Antibody Fv designs against a DUF6415 family protein

The target was a DUF6415 family natural product biosynthesis protein from Streptomyces albidoflavus, possibly a single domain of it. The site was a helical surface and its adjoining loops. All structures and effects on binding described here were computed, and none was tested experimentally.

Target sequence: MPTTETIEDLIEEGLRQGPVPSYVRVGQLNQAIRTEVARAIPLVTARAEHLPDTQRAEISAAIAAAERTLAGGLGDGLVSAVAHVQLLARHARTLRSYEPDAT

Starting Fv: VH: QVQLVQSGAEVKKPGASVKVSCRASGYTLGDDAISWVRQAPGQGLEWMGWIIYLTGGTDYSQKLQGRVTMTTDTSTNTVYMELRTLQSDDTAVYYCARETHGFGGDHYYYEMHVWGQGTTVTVSS VL: DVVMTQSPLSLPVTLGQPASISCRSSQSLLHDDDSAFLNWFQQGPGQSPRRLIYKMSNRASGVPDRFSGSGSGTDFTLKISRVEAEDVGVYYCMQDLEEPLTFGGGTKVEIK

Predicted complex (target, then binder):
Amino acid sequence: MPTTETIEDLIEEGLRQGPVPSYVRVGQLNQAIRTEVARAIPLVTARAEHLPDTQRAEISAAIAAAERTLAGGLGDGLVSAVAHVQLLARHARTLRSYEPDAT
Amino acid sequence: QVQLVQSGAEVKKPGASVKVSCRASGYTLGDDAISWVRQAPGQGLEWMGWIIYLTGGTDYSQKLQGRVTMTTDTSTNTVYMELRTLQSDDTAVYYCARETHGFGGDHYYYEMHVWGQGTTVTVSS
Amino acid sequence: DVVMTQSPLSLPVTLGQPASISCRSSQSLLHDDDSAFLNWFQQGPGQSPRRLIYKMSNRASGVPDRFSGSGSGTDFTLKISRVEAEDVGVYYCMQDLEEPLTFGGGTKVEIK
């Protein structure tokens, strides 16, 4: 918890295809990125209610996909845990792109 | 039945490449990871790397970095492994194996580990 | 790399009798929940490997309850309570804590 890393840094680490982090580090990423996905969903949901039908459908599909991933977990080893965190990071990136506070 | 079906045996000369396919039957690959493992004649198992089917994210063993490429084809529910610059010590049986993540809600499928039947690659001068 | 050392390399067994295979890791494989990142696989003659045990002591789906796994952070045991003819083959331990994922050298189980 005592880290200077931003959530953007953590999402970028989760998306990285380079060297696999330790299982402990994967767990830290999992906790932080799940929290960010859960934070973003109600904000993006609220925004979608005020958008055209085609964009609203796109956002609703992204939310549904993110919710399916949040319902899962790390699995039973390093491979499944890395895969889960990478998928979470993709969801976080996508949902953040829909958030209403873009300048 | 849930199966991973691999392409047939290959005979190659040193310096060539081989591309092995691994197709899921009885289910659709989603956000699963597919690992590749090889076994030289009379020897143990060696991990080669893995690919996350949906994202295309890969991670290769450092020993094979630069010679191996894994790809997916979502239209055919298939994963590929290509090994380049083959040498005689690449002679082995190549296996794909599925690592399943939990699927939505309280359903949990990650405990099923399915292996392909293996693909024999023989590299001979 | 995490080195996985199995013993014995060859294990002749009698049908109906217990069997035990050991695996040692060069570093701790402990998970936070008192399990470990240790798997057991069986490869029958001419067959693909199949997972028997994950997280040290959990049986994979469809694995008979005569198979059990136990261990500490670095020392692990696979037990077969009553060997059957289908149990012949080579058994491998594997760690999935760190990359590269590494296997033990194998233990060949044969009927006497």

Binder residues are marked HC (heavy chain) or LC (light chain), and unmarked residues are the target's. Numbering is sequential along each chain and follows no antibody scheme. Each design was made from the incumbent, the best design up to that point.

The first design changed HC aspartate 31 to leucine, HC leucine 54 to aspartate, LC phenylalanine 37 to isoleucine and LC leucine 101 to phenylalanine. HC Asp31 had rested on Leu87 and LC Phe37 on Tyr23 and Gly77, while HC Leu54 grazed Arg90 and LC Leu101 grazed Val79. Predicted recognition of the target was about unchanged, and the incumbent stayed. HC Asp54 formed a salt bridge with Arg90 and LC Phe101 packed on Leu78 and Val79, but LC Ile37 scarcely reached its neighbors. Gains and losses may have canceled.

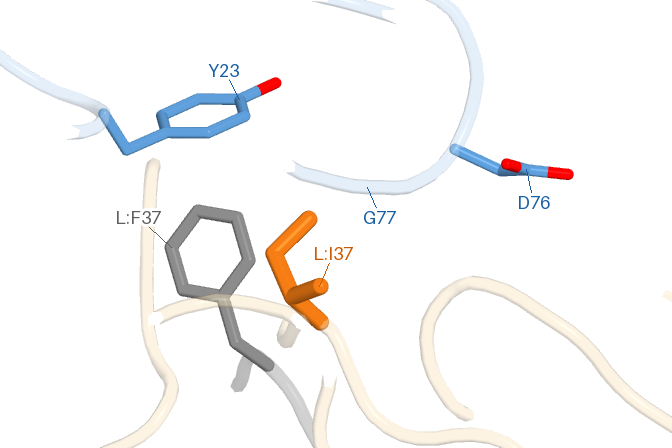
LC phenylalanine 37 to isoleucine beside Tyr23, Asp76 and Gly77, with the old side chain gray, the new one orange and target residues blue. Each close-up shows one of several predicted models, with close polar atoms joined by dashes; the text counts only contacts that most of the models share.

Design 2 changed HC glutamate 111 to arginine, LC glutamate 98 to valine, LC glutamate 99 to phenylalanine and LC leucine 101 to tryptophan. HC Glu111 had sat near the similarly charged Asp76, LC Glu99 lay on Val20, and the other two brushed Leu78 and Val79. The binder was predicted to be far looser than the incumbent. No reliable complex emerged, so the cause was unclear, although arginine beside Asp76 looked attractive on charge alone.

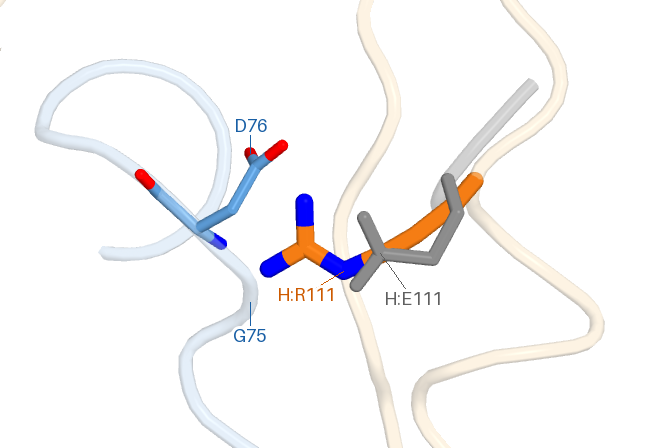
HC glutamate 111 to arginine near Gly75 and Asp76, overlaid on the earlier design's pose.

Design 3 changed HC glycine 57 to alanine, HC glutamate 111 to tyrosine and LC glutamate 99 to glutamine. HC Gly57 had skimmed Gln17 and Gln86, and the glutamates lay by Asp76 and Val20, respectively. If tested, it should fall far behind the incumbent. Its placement was uncertain. Like design 2, it removed both glutamates, suggesting that at least one mattered.

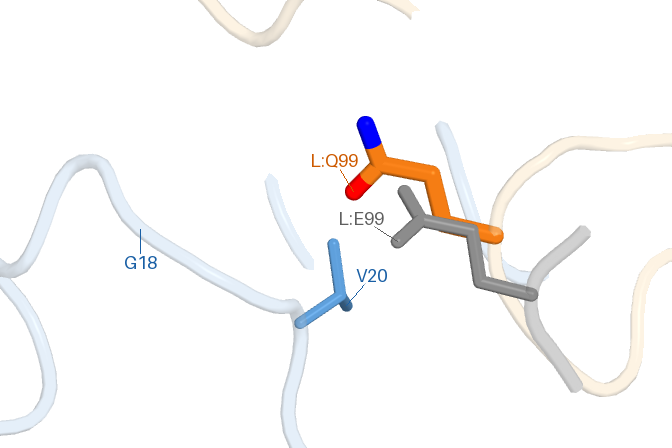
LC glutamate 99 to glutamine near Gly18 and Val20.

Design 4 changed HC threonine 55 to arginine, HC tyrosine 108 to glutamate, LC phenylalanine 37 to tryptophan and LC lysine 55 to alanine. HC Thr55 had hydrogen-bonded to Gln86 and touched Arg90, HC Tyr108 grazed Gly75, LC Phe37 covered Tyr23 and Gly77, and LC Lys55 lay against Asp76. The set appeared strongly unfavorable to modeled binding and gave no dependable pose. Adding positive charge by Arg90 while removing it by Asp76 may have contributed.

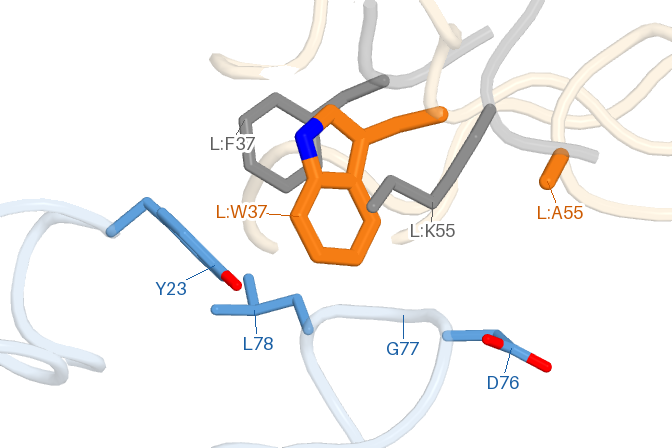
LC phenylalanine 37 to tryptophan and LC lysine 55 to alanine, with Tyr23, Asp76, Gly77 and Leu78.

Design 5 changed HC threonine 100 to proline, HC glycine 105 to tyrosine and LC aspartate 96 to asparagine. HC Thr100 had no steady contact, HC Gly105 brushed Ala71, and LC Asp96 shared a backbone hydrogen bond with Leu78. Predicted recognition was better, and this became the incumbent. LC Asn96 kept that bond, added one to the Asp76 backbone and packed on Gly77, while the HC substitutions made little contact. An amide can donate a hydrogen bond where a carboxylate cannot, which plausibly suited this acidic loop.

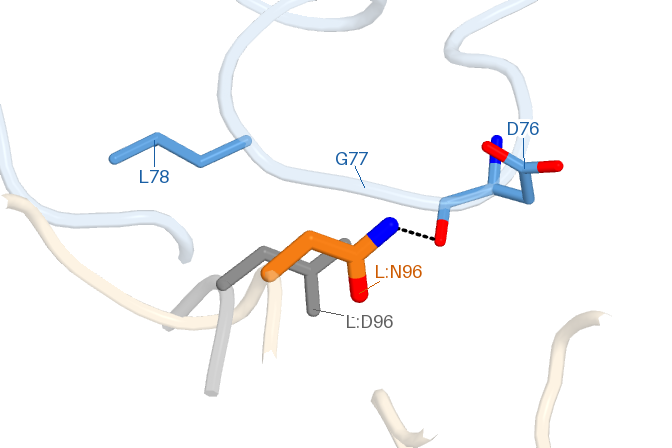
LC aspartate 96 to asparagine beside Asp76, Gly77 and Leu78.

Design 6 changed HC glycine 57 to isoleucine, HC aspartate 59 to glutamate, LC leucine 97 to valine and LC leucine 101 to methionine. HC Asp59 had packed on Val20 and LC Leu101 on Val79, while HC Gly57 grazed Gln86 and LC Leu97 grazed Tyr23 and Leu78. Binding was expected to be much looser than the incumbent's. HC Glu59 left Val20, and HC Thr55 lost its bond to Gln86, perhaps crowded by the branched isoleucine. New hydrogen bonds to Thr69 and His84 apparently did not compensate.

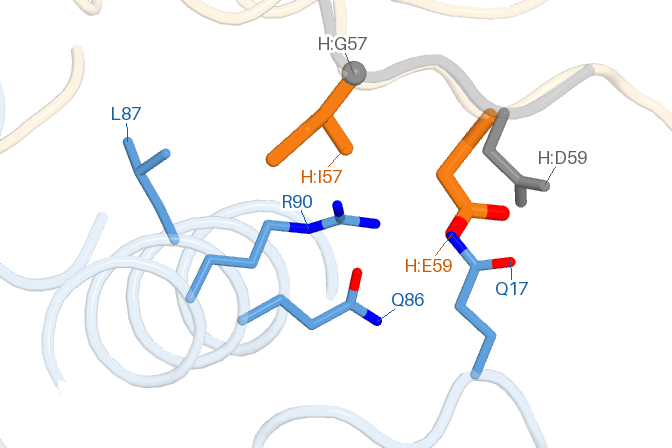
HC aspartate 59 to glutamate and HC glycine 57 to isoleucine near Gln17, Gln86, Leu87 and Arg90, with the old binder overlaid on the new pose.

Design 7 changed HC aspartate 31 to serine, HC isoleucine 52 to threonine and HC tyrosine 105 to phenylalanine. The first had touched Leu87, the second Ala83 and Gln86, and the third nothing consistently. In a test, it should come out behind the incumbent. HC Thr52 gained a hydrogen bond to Gln86 but gave up its packing, and HC Ser31 hardly reached Leu87. The smaller side chains probably covered the helix less well.

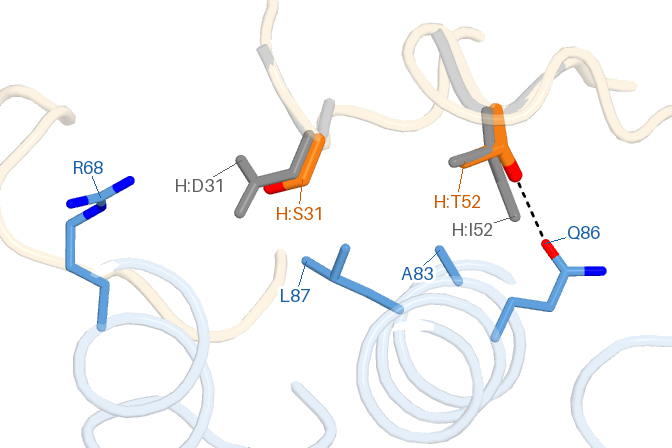
HC isoleucine 52 to threonine and HC aspartate 31 to serine, with Arg68, Ala83, Gln86 and Leu87.

Design 8 changed HC glycine 57 to alanine, HC glycine 102 to arginine, HC tyrosine 105 to glycine and LC asparagine 96 to aspartate. HC Gly57 had skimmed Gln86, HC Gly102 skimmed Gly72, Gly73 and Gly75, HC Tyr105 had no steady partner, and LC Asn96 held Asp76 through Leu78. The combination seemed unfavorable to predicted binding. The three HC residues gained contacts with Gln17, Gly73 and Ala71, respectively, but LC Asp96 lacked the bond to the Asp76 backbone. This supported a role for the asparagine without isolating it.

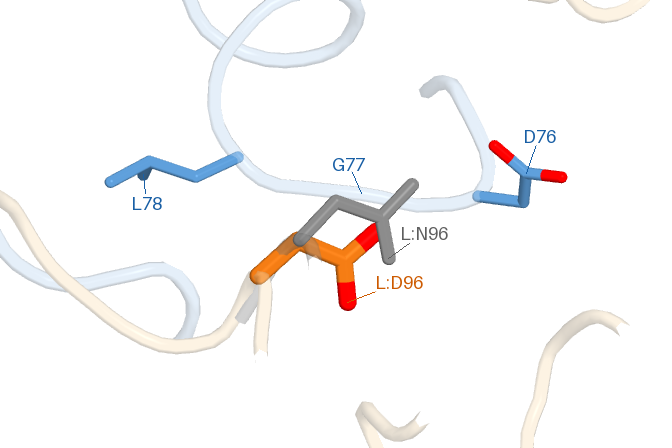
LC asparagine 96 to aspartate beside Asp76, Gly77 and Leu78.

Design 9 changed HC glycine 57 to serine, HC phenylalanine 103 to proline, LC histidine 31 to tyrosine and LC alanine 36 to threonine. The first three had lightly touched Gln86, Gly72 and Tyr23, respectively, and the fourth had no steady contact. Modeled recognition improved, making this the incumbent. HC Ser57 hydrogen-bonded to Gln17 and Gln86, and LC Tyr31 packed on Tyr23 and Val24. A small hydroxyl between two amides and a larger ring on a hydrophobic patch could both have helped, as the other substitutions made little contact.

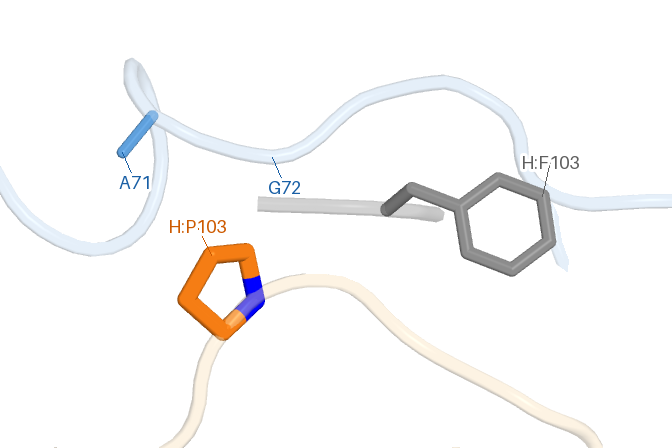
HC phenylalanine 103 to proline near Ala71 and Gly72, with the old binder overlaid on the new pose.

Design 10 changed HC serine 35 to phenylalanine, HC glutamate 99 to tyrosine, HC histidine 101 to methionine and LC phenylalanine 37 to asparagine. HC Ser35 had grazed Val79, HC Glu99 packed on it, HC His101 lay on His84 and Leu87, and LC Phe37 covered Tyr23, Asp76 and Gly77. The prediction was a far looser binder than the incumbent. HC Met101 packed on Val79, Ser80 and Ala83, but neither new ring packed firmly, LC Asn37 made only faint contact, and LC Tyr31 lost Val24. Reduced packing around Tyr23 and Val79 was a likely cause.

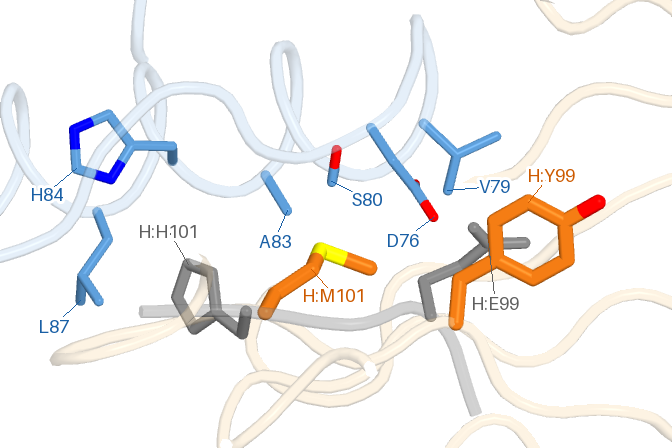
HC histidine 101 to methionine and HC glutamate 99 to tyrosine, with Asp76, Val79, Ser80, Ala83, His84 and Leu87.

Design 11 changed HC glutamate 99 to asparagine, HC histidine 101 to alanine, HC glycine 102 to arginine and LC aspartate 33 to glutamate. HC Glu99 had touched Val79, HC His101 touched His84 and Leu87, HC Gly102 brushed Gly72, and LC Asp33 had no steady partner. If tested, it should come out ahead, and it became the incumbent. HC Asn99 kept Val79, while HC Ala101 packed on Ala83 and hydrogen-bonded to His84 through its backbone. HC Arg102 lay across Arg68, Thr69 and Leu87 and bonded to Thr69, despite Arg68's like charge. HC Asp31 gained a salt bridge with Arg90, and HC Tyr110 and HC Glu111 engaged Asp76. The small alanine may have let the loop settle closer, since the same arginine had packed only on Gly73 in design 8.

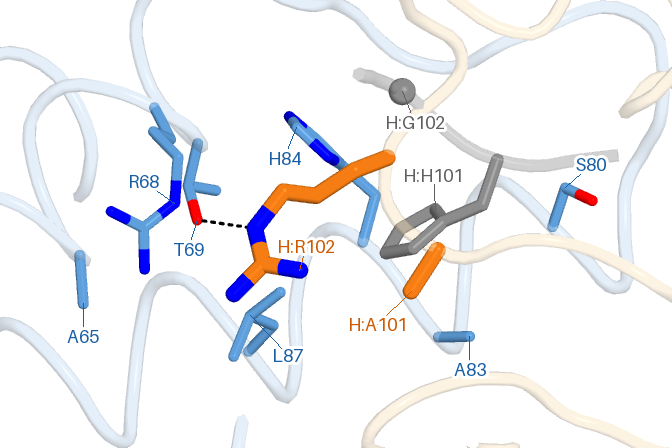
HC histidine 101 to alanine and HC glycine 102 to arginine near Arg68, Thr69, Ala83, His84 and Leu87, with the old binder overlaid on the new pose.

Design 12 changed HC serine 35 to aspartate, HC isoleucine 52 to arginine, LC tyrosine 54 to threonine and LC glutamate 98 to glycine. HC Ile52 had packed on Ala83 and Gln86 and LC Tyr54 on Asp76, while HC Ser35 grazed Val79 and LC Glu98 grazed Leu78. These appeared highly unfavorable to computed binding, and no convincing complex formed. Charges beside the nonpolar Val79 and Ala83 may have been costly.

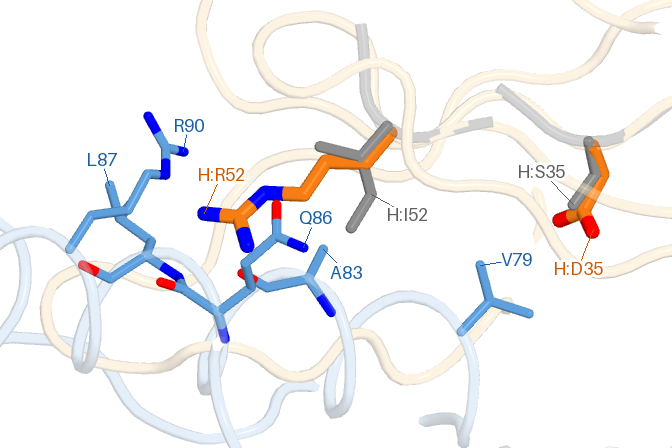
HC isoleucine 52 to arginine and HC serine 35 to aspartate near Val79, Ala83, Gln86, Leu87 and Arg90, overlaid on the earlier design's pose.

Design 13 changed HC asparagine 99 to glutamate, HC glutamate 111 to tyrosine and LC phenylalanine 37 to tyrosine. HC Asn99 had touched Val79, and LC Phe37 covered Tyr23, Asp76 and Gly77. HC Glu111 had packed on Gly77 and Val79, bonding to Asp76 through its own backbone and to the backbone of Val79. Predicted recognition was far poorer, with no trustworthy pose. Losing the HC Glu111 network was one plausible explanation.

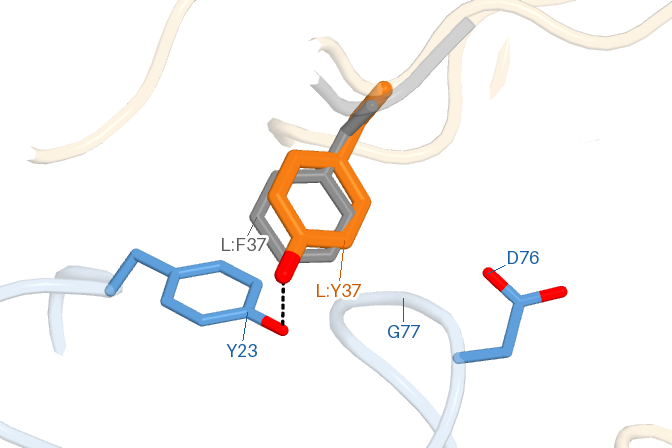
LC phenylalanine 37 to tyrosine beside Tyr23, Asp76 and Gly77.

Design 14 changed HC aspartate 31 to asparagine, HC proline 100 to alanine and LC leucine 97 to glutamine. HC Asp31 had touched Leu87 and paired with Arg90, the HC Pro100 backbone bonded to Ser80, and LC Leu97 packed on Tyr23. The binder was expected to be looser than the incumbent. HC Asn31 traded the salt bridge for a bond to the Ala83 backbone, and LC Gln97 only brushed Tyr23 and Leu78. HC residues 99 to 101 lost their hold on the helix despite new contacts farther along their loop, suggesting that proline had braced them.

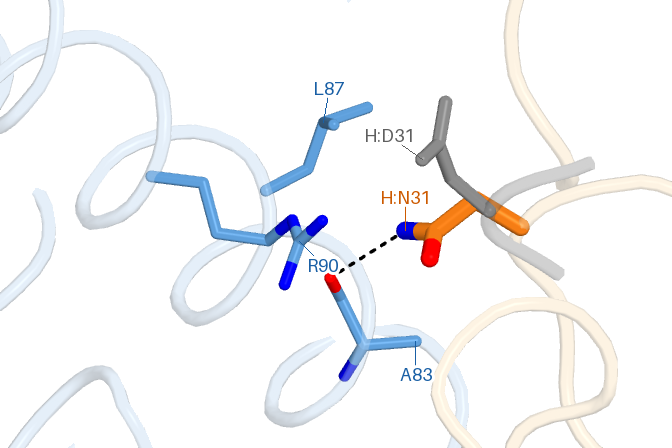
HC aspartate 31 to asparagine with Ala83, Leu87 and Arg90.

Design 15 changed HC aspartate 31 to asparagine, HC serine 35 to lysine, HC tyrosine 110 to phenylalanine and HC glutamate 111 to alanine. The first had engaged Leu87 and Arg90, the second grazed Val79, the third packed on Asp76, and the fourth gripped Asp76, Gly77 and Val79. In a test, it should trail the incumbent by a wide margin. The pose shifted, with HC Lys35 forming a salt bridge to Asp76 and the other three making no steady contact. Packing on Val20, Gln86 and Arg90 was also lost, so the new ion pair probably came at the expense of the wider fit.

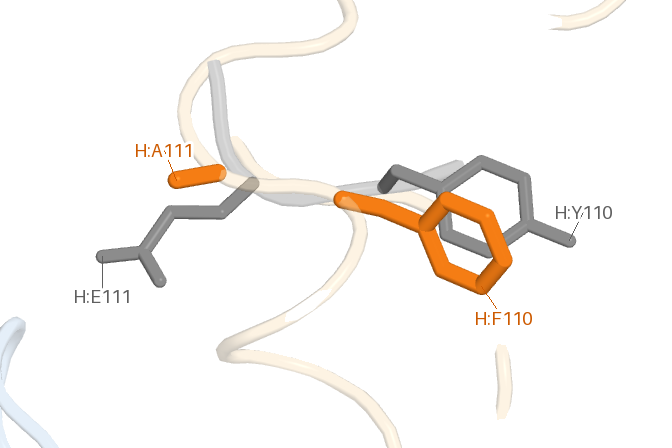
HC glutamate 111 to alanine and HC tyrosine 110 to phenylalanine, with the old binder overlaid on the new pose and no target residue close enough to draw.

Design 16 changed HC tryptophan 50 to aspartate, HC isoleucine 52 to glutamine, HC leucine 54 to glutamine and LC asparagine 96 to tyrosine. HC Trp50 had covered Val20, Val79 and Val82, HC Ile52 covered Ala83 and Gln86, HC Leu54 grazed Arg90, and LC Asn96 held Asp76 through Leu78. The set seemed very unfavorable to predicted binding, and the Fv could not be placed reliably. Polar replacements probably left the valine patch without a suitable partner.

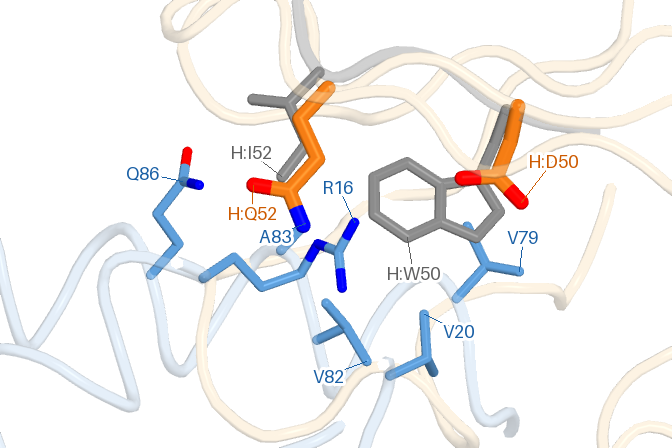
HC isoleucine 52 to glutamine and HC tryptophan 50 to aspartate near Val20, Val79, Val82, Ala83 and Gln86, overlaid on the earlier design's pose.

The best overall was design 11, which also carried the substitutions of designs 5 and 9. It was predicted to bind far better than the starting Fv, with a confidently modeled interface.

Final Fv: VH: QVQLVQSGAEVKKPGASVKVSCRASGYTLGDDAISWVRQAPGQGLEWMGWIIYLTGSTDYSQKLQGRVTMTTDTSTNTVYMELRTLQSDDTAVYYCARNPARPGYDHYYYEMHVWGQGTTVTVSS VL: DVVMTQSPLSLPVTLGQPASISCRSSQSLLYDEDSTFLNWFQQGPGQSPRRLIYKMSNRASGVPDRFSGSGSGTDFTLKISRVEAEDVGVYYCMQNLEEPLTFGGGTKVEIK

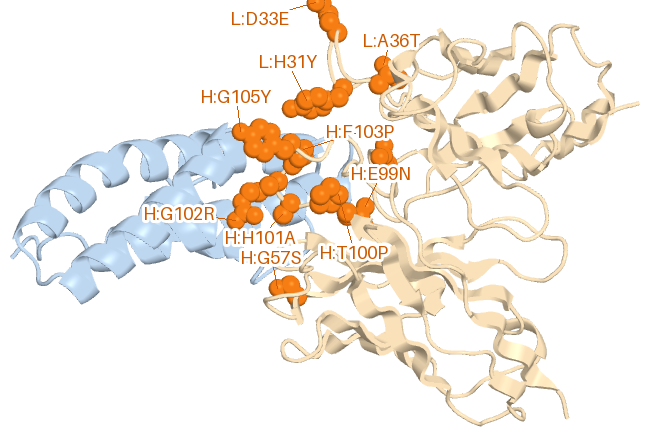
The final complex, with the target pale blue, the binder pale orange and side chains that differ from the start as orange spheres.

Because substitutions always came in groups, the preferences at single positions remained inferences. The predictions favored hydrophobic cover for Val20, Val79, Val82 and Ala83, supplied by HC Trp50, HC Ile52 and LC Leu101, and for Tyr23, supplied by LC Tyr31, LC Phe37 and LC Leu97. At the loop from Asp76 to Leu78, they favored the amide of LC Asn96 and the hydrogen bonds of HC Glu111, with LC Arg51 and LC Lys55 supplying positive charge. Along the helices, they favored small hydroxyls at HC 55 and 57 for Gln86, an acid at HC 31 for Arg90, and compact HC Pro100 and HC Ala101 followed by a long HC Arg102 reaching Thr69.

The predictions disfavored designs with bulky or charged residues at HC 35, polar residues at HC 50 or 52, or any tested replacement of HC Glu111, even though its charge sat close to that of Asp76.